Engineer: What is the target, and where does the binder sit?

Analyst: It is a putative anti-sigma regulatory factor, a serine/threonine protein kinase from Desulfonatronovibrionaceae. The site centres on its first strand and the neighbouring helix. All structures here are computed, and every verdict on binding is a prediction from a modelled interface, not a measurement.

Engineer: The target sequence is: MLQLILKDTVTPCRARMIARGVKAFLDTFVTSDVLFDIELVLTESCNNAALHAYQGLPGELEIKLDIVENEQVGLQVRDWGREFQCPWTLPDNNQESGRGIYIMRQVMHTFDYSRVEDSNVFSFTKKVEPEQWKECI

The starting minibinder, 74 residues long, is: SKELEKELKKAEEEFDKKPKELPKPEDEKLKGFAPSTLEVKVNKKDLKRVLEGLIKLVEQTYSGYFKAEFISTD

Folding the sequences together gives this model.
Amino acid sequence: MLQLILKDTVTPCRARMIARGVKAFLDTFVTSDVLFDIELVLTESCNNAALHAYQGLPGELEIKLDIVENEQVGLQVRDWGREFQCPWTLPDNNQESGRGIYIMRQVMHTFDYSRVEDSNVFSFTKKVEPEQWKECI
Amino acid sequence: SKELEKELKKAEEEFDKKPKELPKPEDEKLKGFAPSTLEVKVNKKDLKRVLEGLIKLVEQTYSGYFKAEFISTD
Repeated sequence: MLQLILKDTVTPCRARMIARGVKAFLDTFVTSDVLFDIELVLTESCNNAALHAYQGLPGELEIKLDIVENEQVGLQVRDWGREFQCPWTLPDNNQESGRGIYIMRQVMHTFDYSRVEDSNVFSFTKKVEPEQWKECI
Repeated sequence: SKELEKELKKAEEEFDKKPKELPKPEDEKLKGFAPSTLEVKVNKKDLKRVLEGLIKLVEQTYSGYFKAEFISTD
């Protein structure tokens, strides 16, 4: 089992950079179709923290990545901003505000949101098929 | 699902529209923030892949600070 914990400051400008960084780390472990889904989920999660939790102001972000080789990739994105209202129903296709959550729930095997103490915690898992793992060198 | 695939393509297009330039470390928006930190729990057999991945991560995030802790599990 491999675990990465990244703590960084998130801003609207840095949200995509952080997501691309974690994707780049994962590039040594999984194939590109997995990487695309992970980057999509991370970009949306980091944007939610930057734009909604912190309202465009800089704030602390914690990303936990858990790699269970030949089984799954797990992610946890944590921020200490304003409580997020997570829509559990299918959003209107004409409403932009709910599309990110809908897409994340469609590409991940699990998606969960909870408010823990004074933080927002988003948890995701993606099952990764045997052929989607890269060989250990 | 065809509907899901369409939405993923739209998200990919929107993702490609976002700015691709990385902010410079001296940007005022980054002043006064804590440095990035990174902890990694890794088995020796994965160490090379982890080091390669960490280099890529640091390059992408444009972080000026980086702390790593390696813990053997074998």

The first candidate changes valine 50 to isoleucine in the binder's second helix, where the valine rests against target Leu2 and Phe25. What happens?

Analyst: It is predicted to bind worse. No reliable bound arrangement emerges, so I can only infer that the spot has little room for an extra carbon.

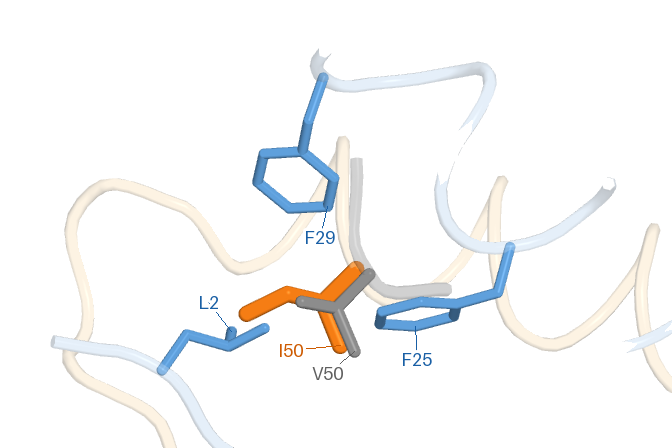
Valine 50 to isoleucine, with the old side chain gray, the new one orange, and target Leu2, Phe25 and Phe29 blue. Each close-up shows one of several predicted models, with close polar atoms joined by dashes; some don't hold up in repeat predictions, and the text doesn't count them.

Engineer: What about glycine 53 to leucine with leucine 57 to phenylalanine, on the same helix? The glycine grazes target Ala24, Phe25 and Thr28, and Leu57 meets target Gly21 and Phe25.

Analyst: Predicted binding is weaker, and the binder's placement becomes uncertain. Added bulk may hold the two helices apart, though either edit could be responsible.

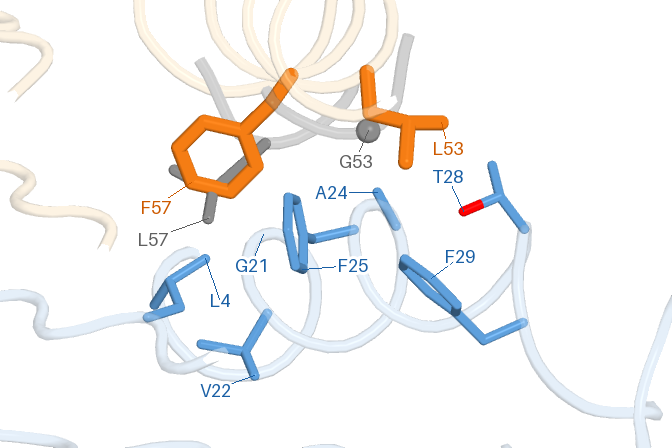
Glycine 53 to leucine and leucine 57 to phenylalanine, near target Gly21, Ala24, Phe25 and Thr28.

Engineer: And arginine 49 to isoleucine? This second-helix arginine touches target Thr28, Phe29 and Cys136, forming a salt bridge to Glu69 and a hydrogen bond to the Lys134 backbone.

Analyst: The prediction is about level. Isoleucine keeps the packing but loses those polar links, and binder Lys56 loses its salt bridge to target Asp27. Arginine's hydrocarbon stretch may matter more than its charge.

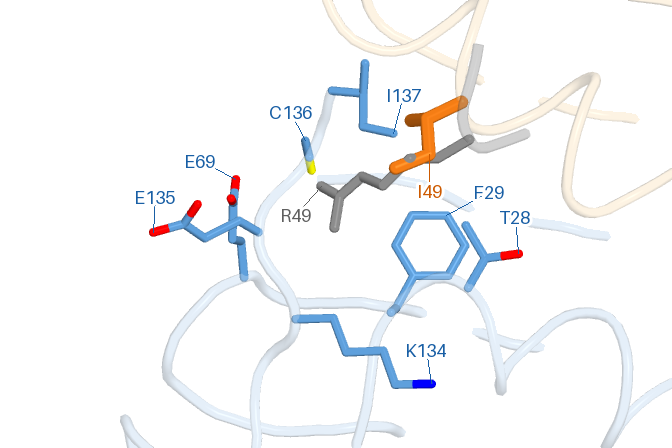
Arginine 49 to isoleucine, beside target Thr28, Phe29, Glu69 and Cys136.

Engineer: How does glutamate 14 to glutamine fare? The glutamate, in the binder's first helix, has no lasting target contact.

Analyst: It comes out ahead in the prediction and becomes the best design so far. Glutamine makes no steady contact either. Binder Leu30 gains target Pro58, while the first helix loses contacts with target Arg99, Gln106 and Val107. These shifts don't readily explain the gain.

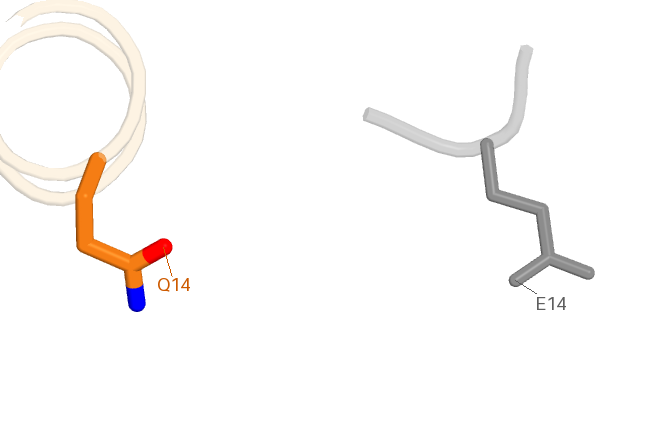
Glutamate 14 to glutamine, with the old binder laid onto the new pose and no target residue close enough to draw.

Engineer: From there, take leucine 38 to glutamine with leucine 54 to asparagine. Leu38, on the binder's first strand, contacts target Leu4 and Leu6; Leu54, on its second helix, contacts target Phe25.

Analyst: Predicted binding is far weaker, with no dependable placement. Burying polar amides against this greasy surface probably costs them their water without supplying hydrogen-bond partners. The two effects can't be separated here.

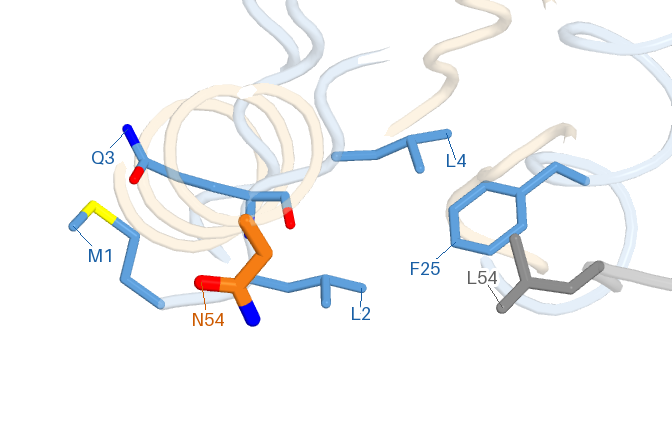
Leucine 54 to asparagine, laid onto the earlier design's pose, near target Leu2, Leu4 and Phe25.

Engineer: What of proline 19 to valine? That proline sits in the binder's first helix, without steady target contact.

Analyst: This candidate is predicted to bind better, and the edit is carried forward. Valine also stays off the target, but binder Leu54 now reaches target Leu4. Replacing proline restores a backbone hydrogen-bond donor, which might settle the fold; any benefit appears indirect.

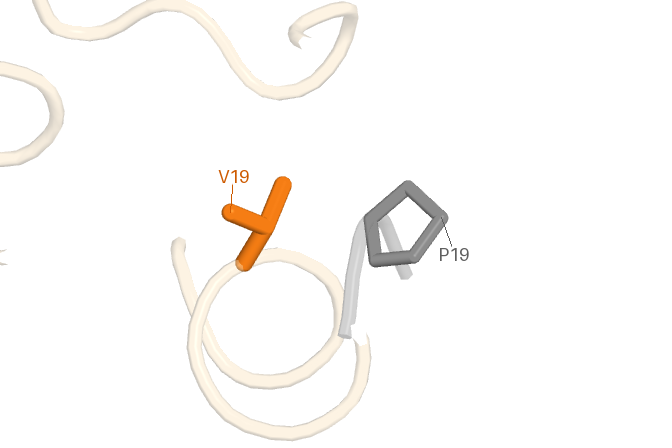
Proline 19 to valine, with the old binder laid onto the new pose and no target residue within drawing range.

Engineer: Next come leucine 38 to threonine and valine 42 to isoleucine, both on the binder's first strand. The leucine covers target Leu4 and Leu6, and the valine meets Leu2.

Analyst: The pair falls far behind in the prediction. Ile42 retains target Leu2, but Thr38 reaches only Leu4. Binder Leu54 loses target Leu4, and binder Gln60 loses a hydrogen bond to target Arg20. Shorter, more polar threonine may cover the strand poorly, though it isn't isolated.

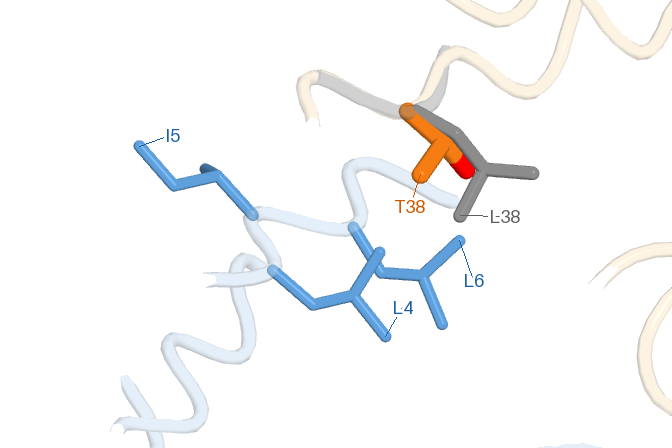
Leucine 38 to threonine, facing target Leu4, Ile5 and Leu6.

Engineer: Suppose we pair leucine 38 to glycine with leucine 57 to isoleucine. Leu38 has those same partners, and Leu57 lies against target Gly21, Val22 and Phe25.

Analyst: That is predicted to bind far worse. Gly38 has no steady contact, Ile57 keeps only target Phe25, and the binder shifts. Its strand loses hydrogen bonds to target Lys7 and Asp8, while its Phe70 moves against target Leu4 and Phe25. Glycine plausibly removes an anchor and loosens the strand, but isoleucine may contribute.

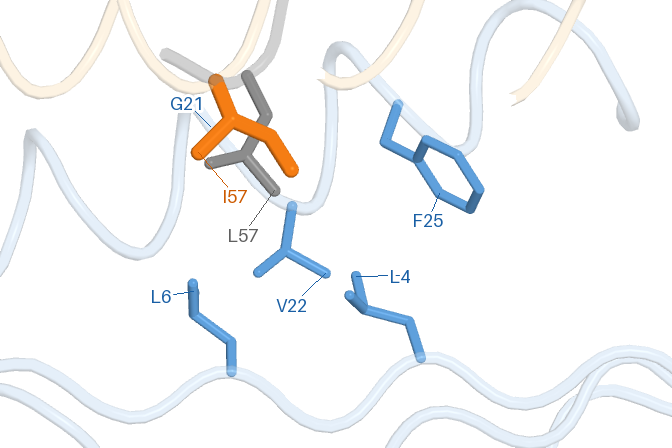
Leucine 57 to isoleucine, near target Gly21, Val22 and Phe25.

Engineer: What does glutamine 60 to methionine do? This second-helix glutamine lies against target Arg20 and Gly21 and hydrogen-bonds to the arginine.

Analyst: Predicted binding hardly moves. Methionine touches both residues without the hydrogen bond, suggesting that bond adds little.

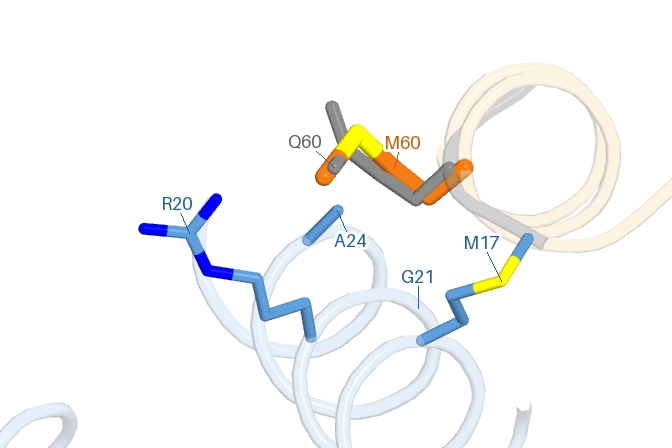
Glutamine 60 to methionine, beside target Met17, Arg20, Gly21 and Ala24.

Engineer: And glutamine 60 to aspartate, starting from the same contacts?

Analyst: The prediction is again about even. Aspartate merely brushes target Ala24 and forms no salt bridge with Arg20. Even the packing at this position seems dispensable.

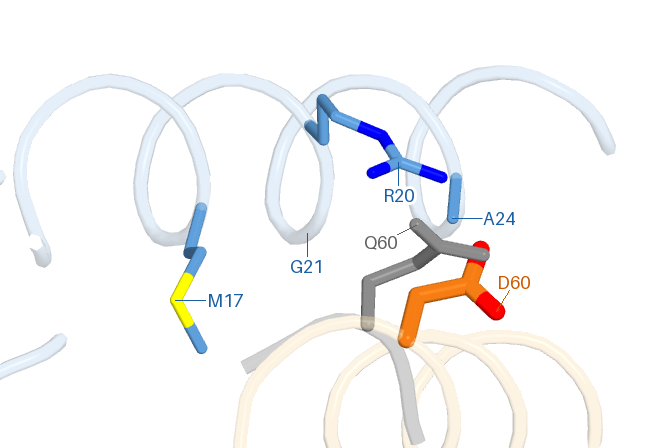
Glutamine 60 to aspartate, near target Arg20, Gly21 and Ala24.

Engineer: Consider serine 36 to alanine with glutamate 39 to glycine, on the binder's first strand. The serine hydrogen-bonds to target Asp8; the glutamate touches target Ile5 and pairs with its backbone.

Analyst: They are predicted to bind about as well as the best design so far. Ala36 touches Asp8 without the hydrogen bond, and Gly39 keeps the backbone pairing, which needs no side chain. The binder loses packing with target Leu4, but its loop gains contacts with target Cys13, Arg14 and Met17, perhaps compensating.

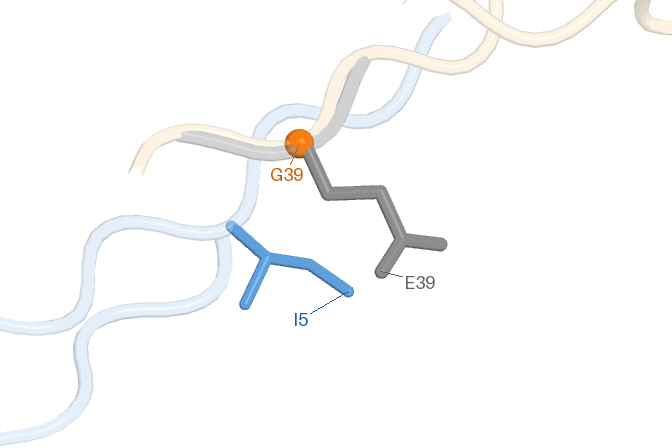
Glutamate 39 to glycine, opposite target Ile5.

Engineer: How about arginine 49 to leucine? The arginine still meets target Thr28, Phe29 and Cys136, with polar links to Glu69 and Lys134.

Analyst: There is little predicted difference. Leucine retains only Thr28 and Cys136. As with isoleucine, a hydrocarbon side chain seems sufficient here.

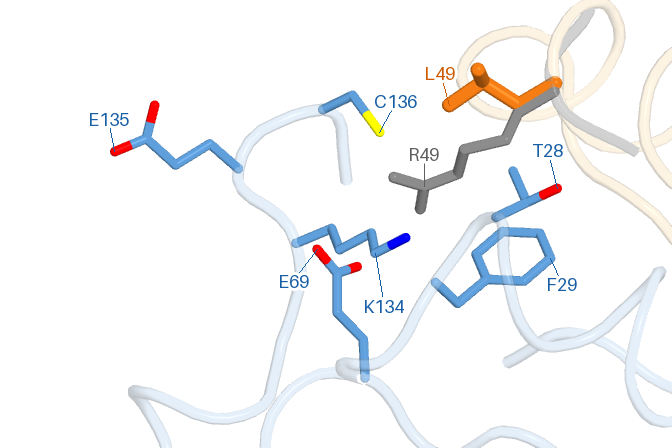
Arginine 49 to leucine, among target Thr28, Phe29, Glu69 and Cys136.

Engineer: What follows from valine 50 to glutamine, where the valine contacts target Leu2 and Phe25?

Analyst: Predicted binding is much weaker. Glutamine keeps Leu2 but loses Phe25, and binder Val42, Lys45 and Leu54 lose target Leu2, Glu69 and Leu4, respectively. Taken with isoleucine's result, this suggests the position needs something both compact and nonpolar.

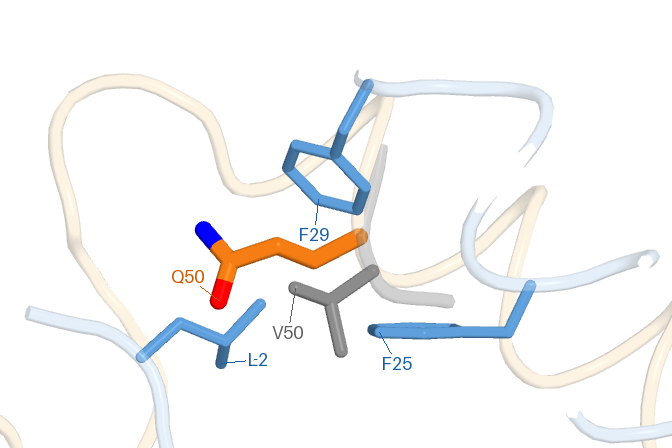
Valine 50 to glutamine, near target Leu2, Phe25 and Phe29.

Engineer: Now take threonine 61 to isoleucine with tyrosine 62 to glutamate. Thr61 ends the binder's second helix with a backbone hydrogen bond to target Arg14; Tyr62, in the following loop, leans on target Met17.

Analyst: Predicted binding is stronger, so both edits join the best design so far. Ile61 settles against target Ile18, Glu62 scarcely reaches Met17, and the hydrogen bonds to target Arg14 and Arg20 disappear. The new hydrophobic contact is a plausible cause, but neither edit can take sole credit.

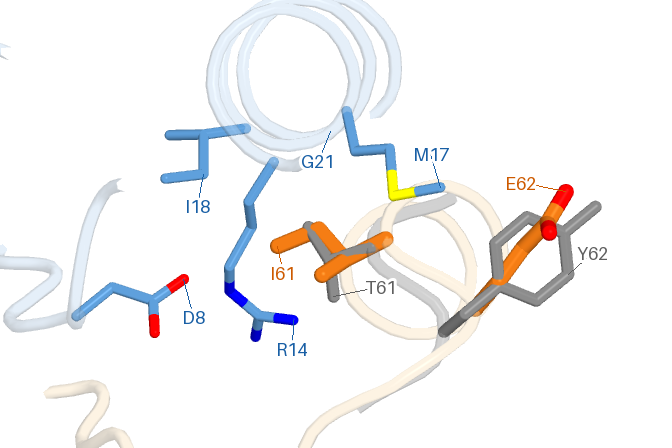
Threonine 61 to isoleucine and tyrosine 62 to glutamate, near target Arg14, Met17 and Ile18.

Engineer: And serine 36 to glutamate with leucine 54 to phenylalanine? The serine bonds to target Asp8, and the leucine touches target Leu4 and Phe25.

Analyst: This candidate comes out behind in the prediction. Glu36 gains a salt bridge to target Arg14 but puts its negative charge beside Asp8. Phe54 keeps both partners, while binder Leu38 loses target Leu4. Repulsion, crowding by the ring, or both could explain it.

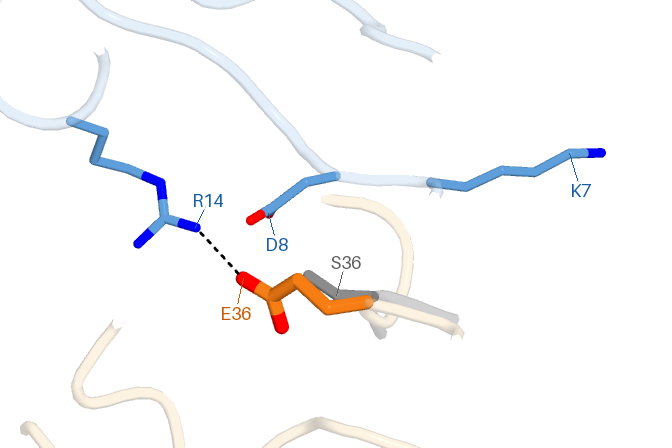
Serine 36 to glutamate, beside target Lys7, Asp8 and Arg14.

Engineer: What about lysine 41 to leucine with glutamine 60 to methionine? The strand lysine touches target Gln3 and pairs with its backbone; the binder's glutamine meets target Arg20 and Gly21.

Analyst: The prediction is essentially unchanged. Both replacements preserve those contacts, and binder Leu57 adds target Val22. Position 41 probably contributes mainly through its backbone.

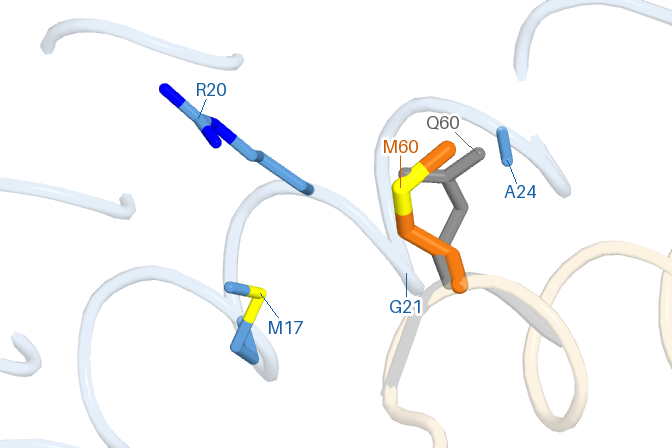
Glutamine 60 to methionine, near target Met17, Arg20 and Gly21.

Engineer: How does leucine 54 to alanine do, given the leucine's contacts with target Leu4 and Phe25?

Analyst: It roughly ties in the prediction. Alanine only skims Phe25, while target Leu2 trades binder Val42 for Val40 and Asp46. Bulk at 54 appears unnecessary, so the earlier loss involving asparagine more likely reflects its polarity or the accompanying edit at 38.

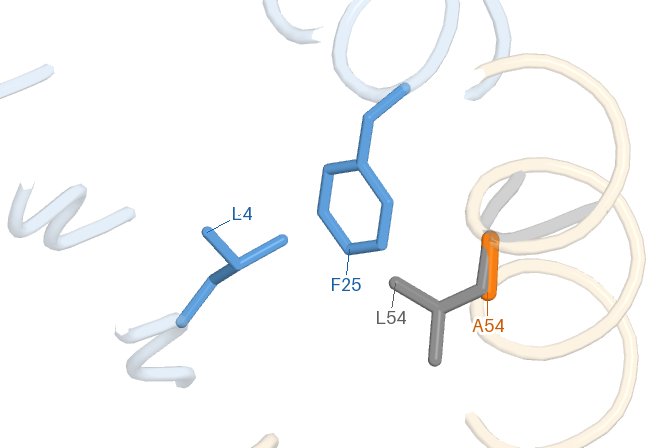
Leucine 54 to alanine, facing target Leu4 and Phe25.

Engineer: And leucine 38 to isoleucine with glutamine 60 to methionine? The leucine contacts target Leu4 and Leu6, the glutamine target Arg20 and Gly21.

Analyst: Predicted binding stays about the same, and all those contacts survive. Isoleucine presumably supplies the hydrophobic bulk that glutamine, threonine and glycine lack.

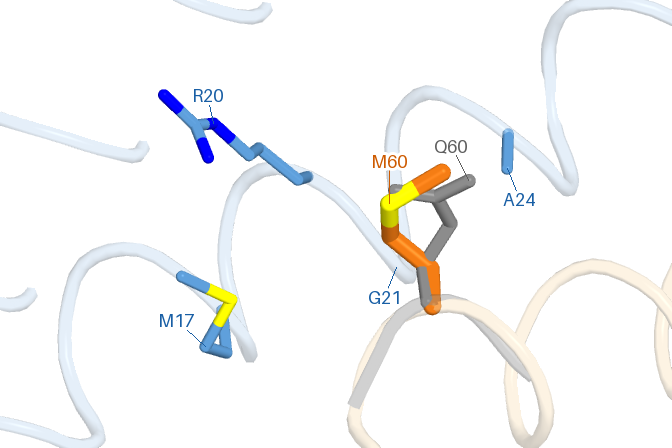
Glutamine 60 to methionine, alongside target Arg20, Gly21 and Ala24.

Engineer: Which design is best overall?

Analyst: The one carrying glutamate 14 to glutamine, proline 19 to valine, threonine 61 to isoleucine and tyrosine 62 to glutamate. It is predicted to bind far better than the start, with a confidently modelled interface.

Its sequence is: SKELEKELKKAEEQFDKKVKELPKPEDEKLKGFAPSTLEVKVNKKDLKRVLEGLIKLVEQIESGYFKAEFISTD

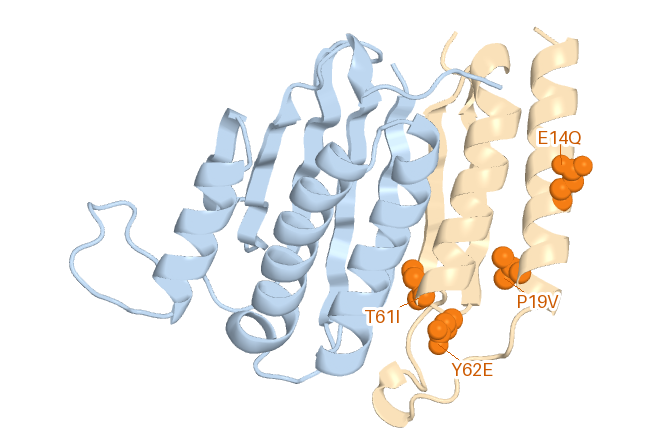
The final complex, with the target pale blue, the binder pale orange and the side chains that differ from the start as orange spheres.

Engineer: So what does this target want from a binder?

Analyst: The predictions favor a strand whose backbone at 37, 39 and 41 pairs with target Lys7, Ile5 and Gln3, beside a helix covering the hydrophobic surface around target Phe25. They favor leucine or isoleucine at binder 38, against target Leu4 and Leu6, and compact valine at 50, against target Leu2 and Phe25. Keeping binder Gly53 and Leu57 is favored too, as is Ile61 against target Ile18 with Glu62 beside it, though that evidence comes from paired edits. Away from the interface, binder Gln14 and Val19 help for unclear reasons.

Binder positions 41, 49 and 60 tolerate the replacements tried, and 54 can shrink to alanine. The predictions argue against a larger or polar residue at 50 and, from paired edits only, against glycine or polar residues at 38, extra bulk at 53, 54 and 57, and a negative charge beside target Asp8.